The starting design is a nanobody against a domain of human collagen XXI alpha-1 (UniProt Q96P44). Its CDR1 meets a charged loop, its CDR2 lies alongside, and its CDR3 spreads aromatic side chains over the target's strands and a second loop. All structures here are modeled, so every effect on binding is a prediction, not a measurement.

Target: GFDILLGLDVNKKVKKRIQLSPKKIKGYEVTSKVDLSELTSNVFPEGLPPSYVFVSTQRFKVKKIWDLWRILTIDGRPQIAVTLNGVDKILLFTTTSVINGSQVVTFANPQVKTLFDEGWHQIRLLVTEQDVTLYIDDQQIENKPLHPVLGILINGQTQIGKYSGKEETVQFDVQKLRIYCDP

Starting nanobody: EVQLVESGGGVVQPGGSLRLSCAASGFTFSDYALYWYRQAAGIERELIASIYSGGSTNYVDSVKGRFTISRDNSENTMYLQMNSLRAEDTGLYYCARVEYDWVSGSYEYFDYWGQGTLVTVSS

Modelled complex:
């Protein structure tokens, strides 16, 4: 698996910590002045397999559209993105596609609005060759089909916590951001 | 409202150097990644280098080690230092701001381009 927080050196770049319990300090308070970006070849040197699990635990107050995680091409276009749309309170998943290069899956089930209540939530996306399934706080929310995917190009940037289409960092709190590859 | 203006092009001999500038206005410069593209006659525009707001950079293989992209956020200006120029570097050089936004269920891409500055490498 891949720890994206480790891969982007979040422990070095983010000074503020969030204490979860007296014995456990597990969280980062990301401010707008931090740049959480890294060359994709440094984070995912062999790319991503077609099947994987994305897991994140975060809280945020942002009401705009932002990318919790994105992998950009060298010319700045999303290949993979987990997008939180605070305007409509929905989740969008972008991945590659043999049809037109990319595809976007929209998760608009009313239960998705829970992500936007300013509390801690776990997002899990189970990505297979045929579909993607969204779980929020261990509850299966929705399964949606995927067109066949392409591999990712690793010559661009992997980023977390950015407003969509921009380089401005979103203020949010994060405990976990990982990829699990399932052979 | 978004304006990108390239300058610094000219005629130079092989092995020479040029420094291109891209002056930006009409937007918050530090919020965006910026790009240099070039276009030779009869060829599609090609990306050559990118620079992100935090200063990290990417280069295509054909310019790696010879070109250096940089930015000065206080001057709203991006630069391309071109060294060891070759005849195949001849072309029109553009700076660009590429962005995307979520519109009506899909991403829409918005490319903002300058007018270009001509670089000619000839003996």
């Amino acid at each position: 698996g891949f720890d994206i927080l480790l891969g982007l050196d979040v422990n070095k770049k983010v000074k503020k910590r969030i204490q979860l319990s007296p014995k456990k300090i597990k969280g980062y308070e990301v401010t707008s002045k931090v740049d959480l970006s890294e060359l994709t070849s440094n984070v995912f040197p062999e790319g991503l397999p077609p099947s994987y699990v994305f897991v994140s635990t975060q809280r945020f107050k942002v009401k705009k559209i932002w990318d919790l995680w994105r992998i950009l091409t060298i010319d700045g276009r999303p290949q993979i993105a987990v997008t939180l749309n605070g305007v409509d309170k929905i989740l969008l998943f972008t991945t590659t596609s043999v049809i037109n290069g990319s595809q976007v899956v929209t998760f608009a089930n009313p239960q998705v609005k829970t992500l936007f209540d300013e509390g801690w939530h776990q997002i899990r996306l189970l990505v297979t060759e045929q579909d993607v399934t969204l779980y929020i706080d261990d509850q299966q929310i929705e399964n949606k089909p995927l067109h066949p995917v392409l591999g990712i190009l690793i010559n661009g940037q992997t980023q977390i916590g950015k407003y969509s289409g921009k380089e401005e960092t979103v203020q949010f709190d994060v405990q976990k951001l990982r990829i699990y590859c399932d052979p | 409202e978004v304006q990108l203006v390239e300058s610094g092009g000219g005629v130079v001999q092989p092995g020479g150097s040029l420094r291109l500038s891209c002056a930006a206005s009409g937007f918050t410069f530090s919020d965006y990644a910026l790009y240099w593209y070039r276009q030779a006659a009869g060829i599609e525009r090609e990306l050559i280098a990118s620079i992100y707001s935090g200063g990290s950079t990417n280069y295509v293989d054909s310019v790696k080690g010879r070109f250096t992209i940089s930015r000065d956020n206080s001057e709203n200006t991006m630069y391309l230092q071109m060294n060891s120029l070759r005849a195949e570097d001849t072309g029109l050089y553009y700076c660009a701001r590429v962005e995307y936004d979520w519109v009506s269920g899909s991403y829409e891409y918005f490319d903002y381009w300058g007018q270009g500055t001509l670089v000619t490498v000839s003996s």

Numbering is sequential along each chain. Binder Tyr100 hydrogen-bonds to target Asp67 and Arg70, while binder Tyr35 and Leu47 rest against target Asp75. Each design is compared with the reference, the best so far.

What follows from p.Val98Ile/p.Trp102Tyr/p.Ser104Trp in CDR3? Binder Val98 grazes target Asp75 and Arg77, binder Trp102 covers target Ile65, Leu92 and Val104, and binder Ser104 has no steady partner. The combination is predicted to impair binding and is dropped. The smaller ring at 102 loses target Ile65 and the other replacements add no contacts, though none can be blamed individually.

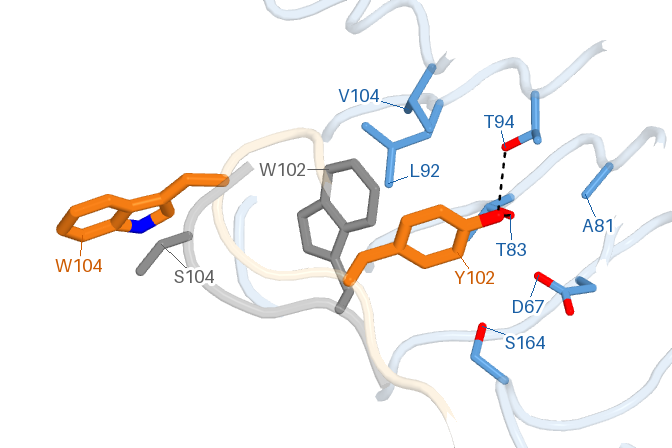
Replacements p.Trp102Tyr/p.Ser104Trp with target Leu92 and Val104; old side chains are gray, new ones orange and target residues blue. The close-ups each come from a single predicted structure, whose polar contacts are dashed; the description keeps to bonds found in a majority of the models.

How does p.Trp102Tyr/p.Tyr109Trp fare, changing that tryptophan along with a tyrosine lying against target Arg77 and Pro78? It is predicted to improve binding and becomes the reference. Binder Tyr102 now reaches target Thr83 and Ser164 and hydrogen-bonds to target Thr94, taking over from binder Tyr107. Binder Trp109 covers target Gly76 and Arg77. A hydroxyl-bearing ring may suit this partly polar patch of the strands.

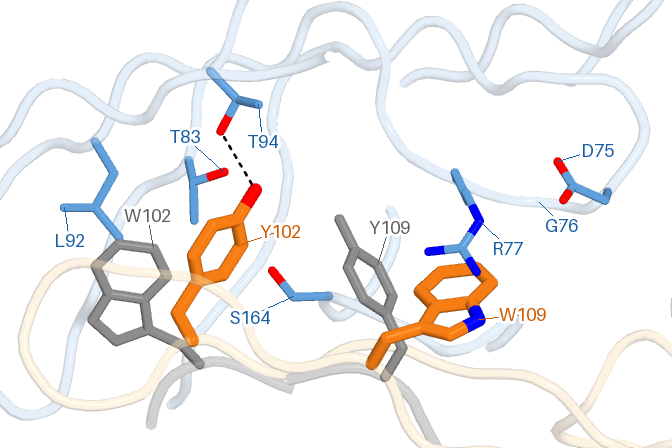
Replacements p.Trp102Tyr/p.Tyr109Trp with target Gly76, Arg77, Thr83 and Thr94.

What about p.Val103Thr/p.Ser106Thr/p.Trp109Tyr? Binder Val103 has no lasting contact, binder Ser106 skims target Val104, and binder Trp109 covers target Gly76 and Arg77. This design is inferior by the score. Neither threonine engages, binder Tyr109 returns to target Pro78, and binder Tyr102 loses its hydrogen bond, suggesting that position 109 influences how the rest of CDR3 sits.

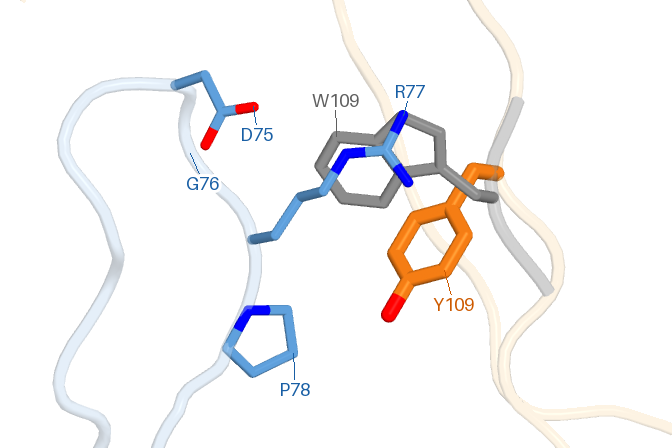
Replacement p.Trp109Tyr beside target Gly76, Arg77 and Pro78.

And if that reversal comes within p.Ala33Gln/p.Ser104Trp/p.Trp109Tyr, which also changes the free serine and an alanine lying against target Glu167? Binding is predicted to diminish sharply. The nanobody cannot be placed reliably, so no contacts explain the result; crowding by the larger side chains is only a guess.

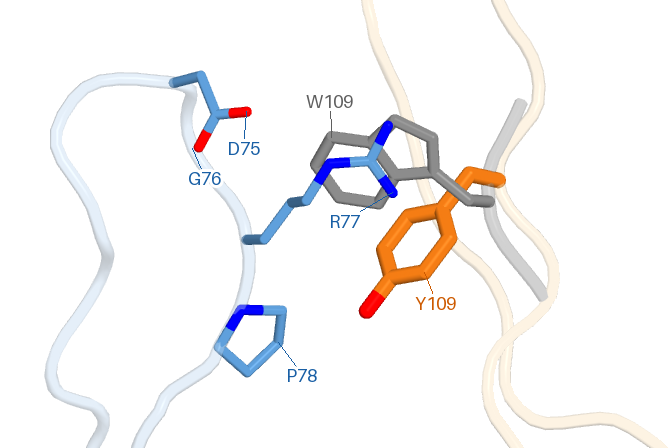
Replacement p.Trp109Tyr with the target loop from Asp75 to Pro78.

In CDR2, what does p.Gly54Ser/p.Ser56His/p.Asn58Trp do? The glycine brushes target Asp35, the serine brushes target Gln157, and the asparagine touches target Ile74 while hydrogen-bonding to target Asn155 and Gln157. The set is predicted to be beneficial and is carried forward. Binder Ser54 bonds to target Asp35 and Gln157, binder His56 lies against target Glu38 and Leu39, and binder Trp58 rests on target Ile74. Broader coverage plausibly outweighs the asparagine's lost bonds.

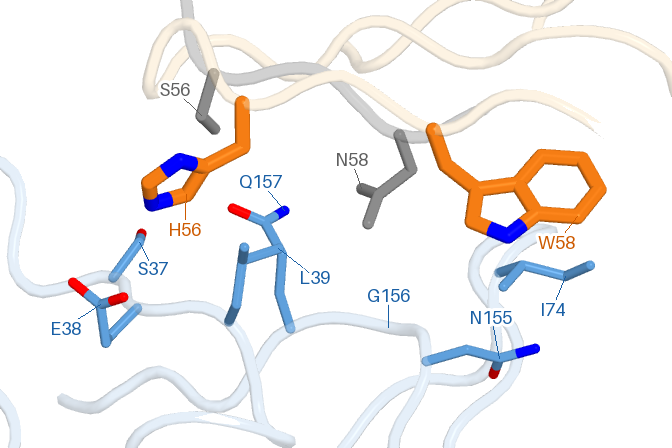
Replacements p.Ser56His/p.Asn58Trp with target Glu38, Leu39, Ile74 and Gln157.

What would you expect of p.Val98Lys, where the valine now lightly touches target Asp75 and Gly165? It is predicted to be strongly deleterious and is set aside. The lysine reaches target Asp75 without forming a salt bridge and sits near the positive target Arg77. Uncompensated repulsion may be the cost, and several CDR2 contacts also disappear.

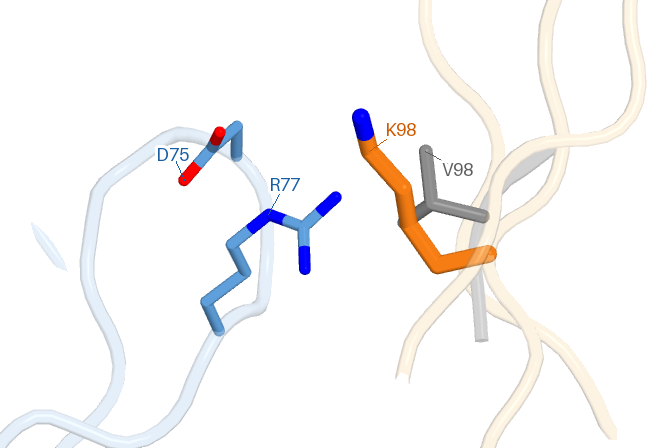
Replacement p.Val98Lys near target Asp75 and Arg77.

Where does p.Asp31Ser/p.Trp58Tyr/p.Trp109Thr/p.Tyr112Val lead? The aspartate pairs backbones with target Glu167, close to the like charge of target Glu168. The tryptophans cover target Ile74, Gly76 and Arg77, and the tyrosine has no stable contact. The design is predicted to impair binding. Binder Ser31 keeps the backbone bond without the repulsion, but binder Thr109 covers less of the loop and binder Ser54 loses its bonds, which may outweigh that relief.

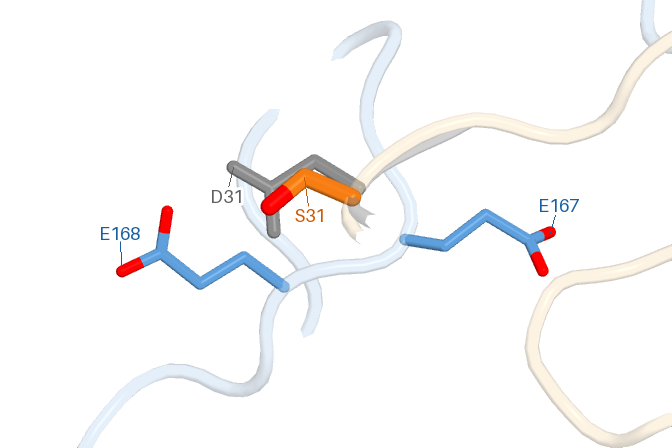
Replacement p.Asp31Ser beside target Glu167 and Glu168.

What happens with p.Val98Lys/p.Asp101Lys, replacing both the valine near target Asp75 and an aspartate that grazes target Ile65? The pair is predicted to boost binding greatly and gives the new reference. Binder Lys98 now forms a salt bridge with target Asp75, although target Arg77 remains close. Binder Lys101 has no steady target contact, yet it alone separates this design from p.Val98Lys. It may act through loop shape or overall charge; its effect without binder Lys98 is unknown.

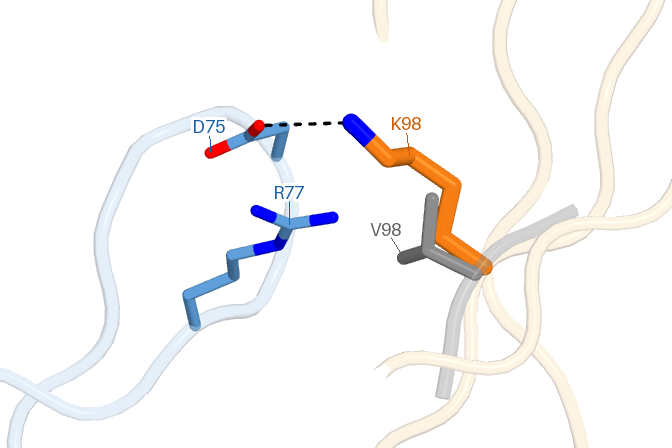
Replacement p.Val98Lys with target Asp75 and Arg77.

How about p.Ala33Ser/p.Trp109Thr, where the alanine just reaches target Glu167 and the tryptophan now lies on target Arg77 and Pro78? By the score, it is inferior. Binder Ser33 hydrogen-bonds to target Glu167, but binder Asp31 and Ser53 lose their backbone bonds to it, and binder Thr109 keeps only target Arg77. Either replacement could be responsible.

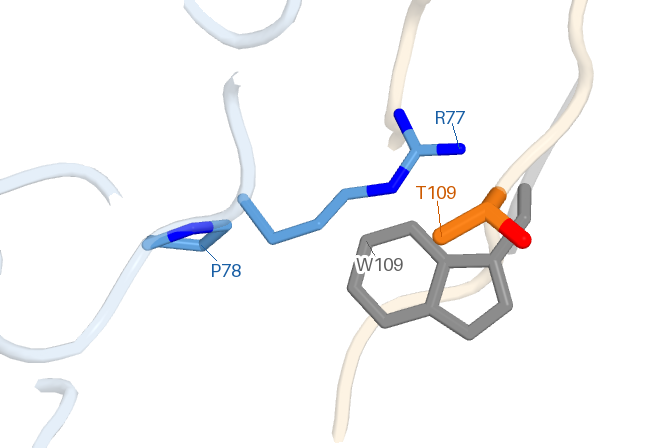
Replacement p.Trp109Thr beside target Arg77 and Pro78.

What of p.Asp31Ser/p.Ala33Ser/p.Ser104Pro, which changes two residues facing target Glu167 and the unengaged CDR3 serine? It is predicted to be neutral, so the reference stands. Binder Ser33 bonds to target Gln157 and Glu167, and binder Tyr32 gains bonds nearby, while bonds to the backbone of target Ile74 and Asp75 vanish. Gains and losses appear to cancel.

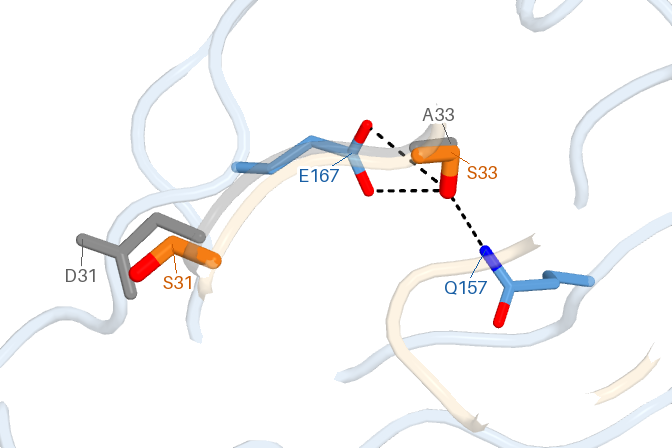
Replacements p.Asp31Ser/p.Ala33Ser with target Gln157 and Glu167, the old binder overlaid on the new pose.

Binder Ser54 bonds to target Gln157 and, through its backbone, to target Asp35, so what does p.Ser54Asn bring? It is predicted to diminish binding severely. The asparagine engages target Asp35 but gives up target Gln157, and binder Tyr35, Ser50 and Tyr52 lose their bonds to the target's backbone. The longer side chain may shift the whole face.

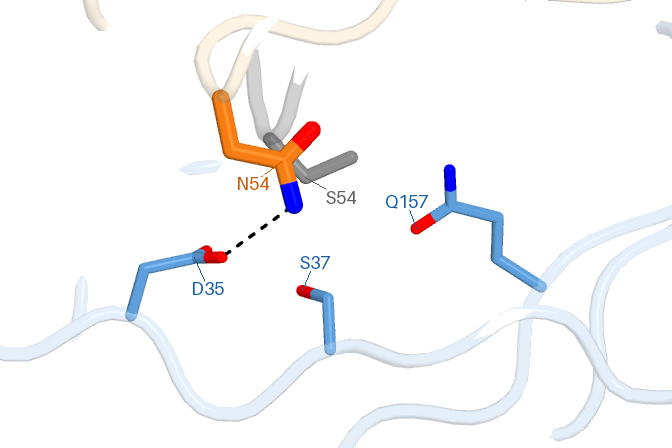
Replacement p.Ser54Asn among target Asp35, Ser37 and Gln157.

What does p.Ala33Ser do alone, given the alanine's faint contact with target Glu167? It proves far inferior by the score. The serine bonds to target Gln157 and Glu167, but binder Asp31 loses its backbone pairing with the latter. The hydroxyl seems to displace existing interactions, at a cost that depends on the accompanying replacements.

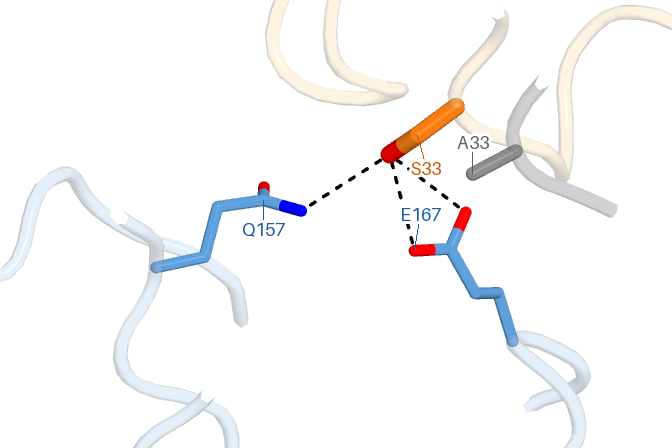
Replacement p.Ala33Ser with target Gln157 and Glu167.

And p.Ser104Pro alone, at a serine with no regular target partner? It is predicted to improve binding slightly and is kept. The proline stays unengaged, but neighboring binder Gly105 pairs backbones with target Val104, and binder Tyr102 bonds to target Asp67. Proline may stiffen the turn, with the loss of binder Lys98's salt bridge perhaps limiting the gain.

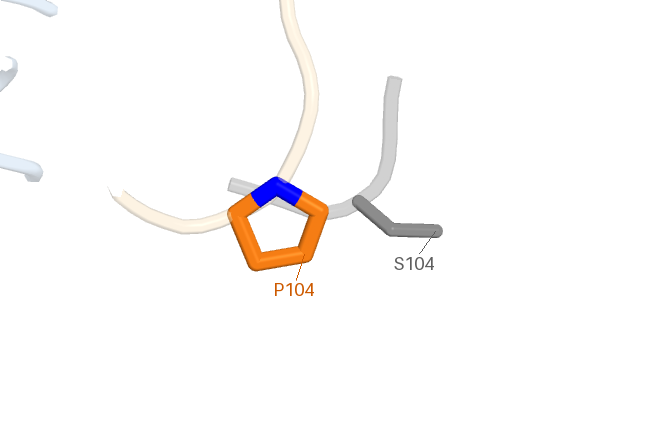
Replacement p.Ser104Pro, with no target residue near enough to draw.

How does p.His56Tyr compare, where the histidine rests on target Glu38 and Leu39? The predicted effect is neutral, and histidine stays. Tyrosine keeps both contacts and adds a hydrogen bond to the glutamate, while bonds elsewhere lapse. Either flat ring seems to fit.

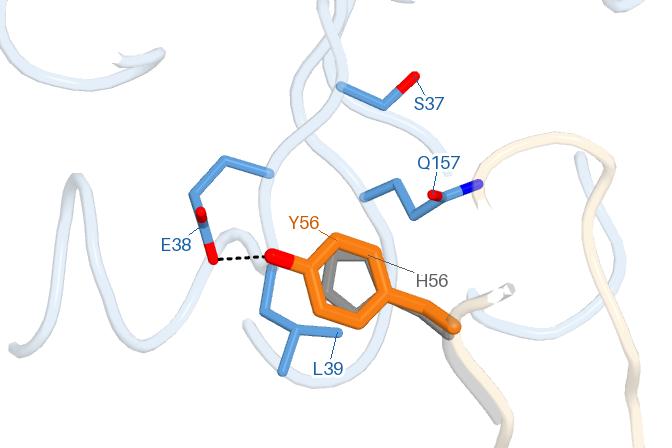
Replacement p.His56Tyr beside target Glu38 and Leu39.

What comes of p.His56Ile/p.Trp109Gln, exchanging that histidine and the tryptophan now spanning target Asp75, Gly76 and Arg77? It is predicted to be deleterious. Binder Ile56 moves to target Ser37 and Gln157, binder Gln109 holds only target Arg77, and bonds to the backbone of target Ile74 and Asp75 are lost. Rings probably cover these surfaces better, though the two effects cannot be separated.

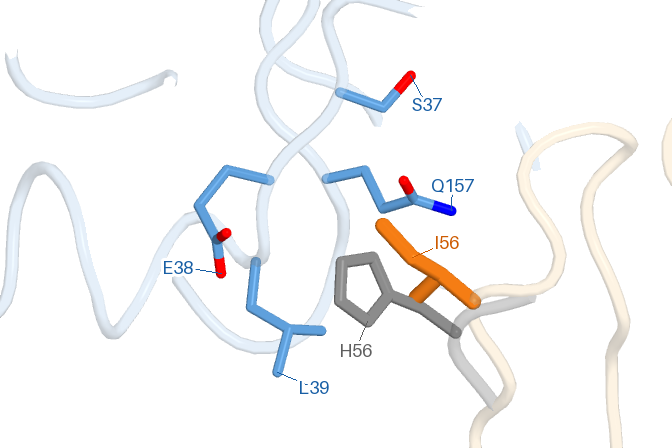
Replacement p.His56Ile with target Ser37, Glu38, Leu39 and Gln157.

The best design overall carries p.Gly54Ser/p.Ser56His/p.Asn58Trp/p.Val98Lys/p.Asp101Lys/p.Trp102Tyr/p.Ser104Pro/p.Tyr109Trp. It is far superior to the start by the score, and its interface is modeled with confidence.

Final nanobody: EVQLVESGGGVVQPGGSLRLSCAASGFTFSDYALYWYRQAAGIERELIASIYSSGHTWYVDSVKGRFTISRDNSENTMYLQMNSLRAEDTGLYYCARKEYKYVPGSYEWFDYWGQGTLVTVSS

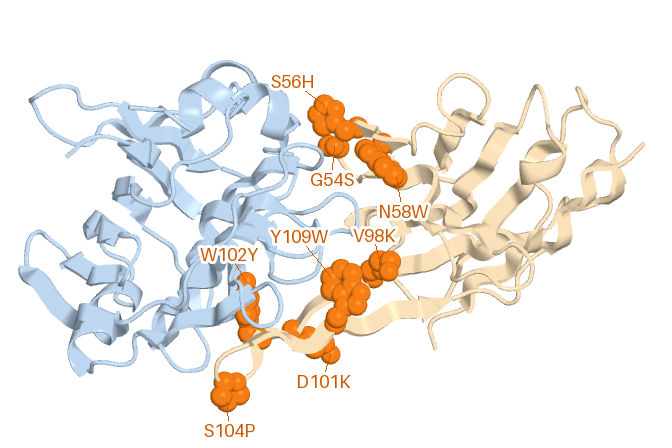
The whole final complex, with the target pale blue, the binder pale orange and side chains that differ from the start as orange spheres.

What, then, does this target want? The predictions favor aromatic coverage: binder Tyr100 and Tyr102 on the partly polar strands, tryptophans at binder 58 and 109 along the target loop from Ile74 to Arg77, and histidine or tyrosine at binder 56. Most of these arrive in groups, and binder Tyr100 is never varied, so their individual worth is uncertain. The predictions also favor small residues at binder 33 and 54, specifically alanine and serine, lysines at 98 and 101 together, and, modestly, proline at 104.

They disfavor binder Lys98 while Asp101 remains, asparagine at 54, serine alone at 33, and combinations that remove binder Trp109. Above all, they favor preserving the hydrogen bonds to the backbone of target Ile74, Asp75 and Glu167, since a new bond that unsettles these often brings no predicted gain.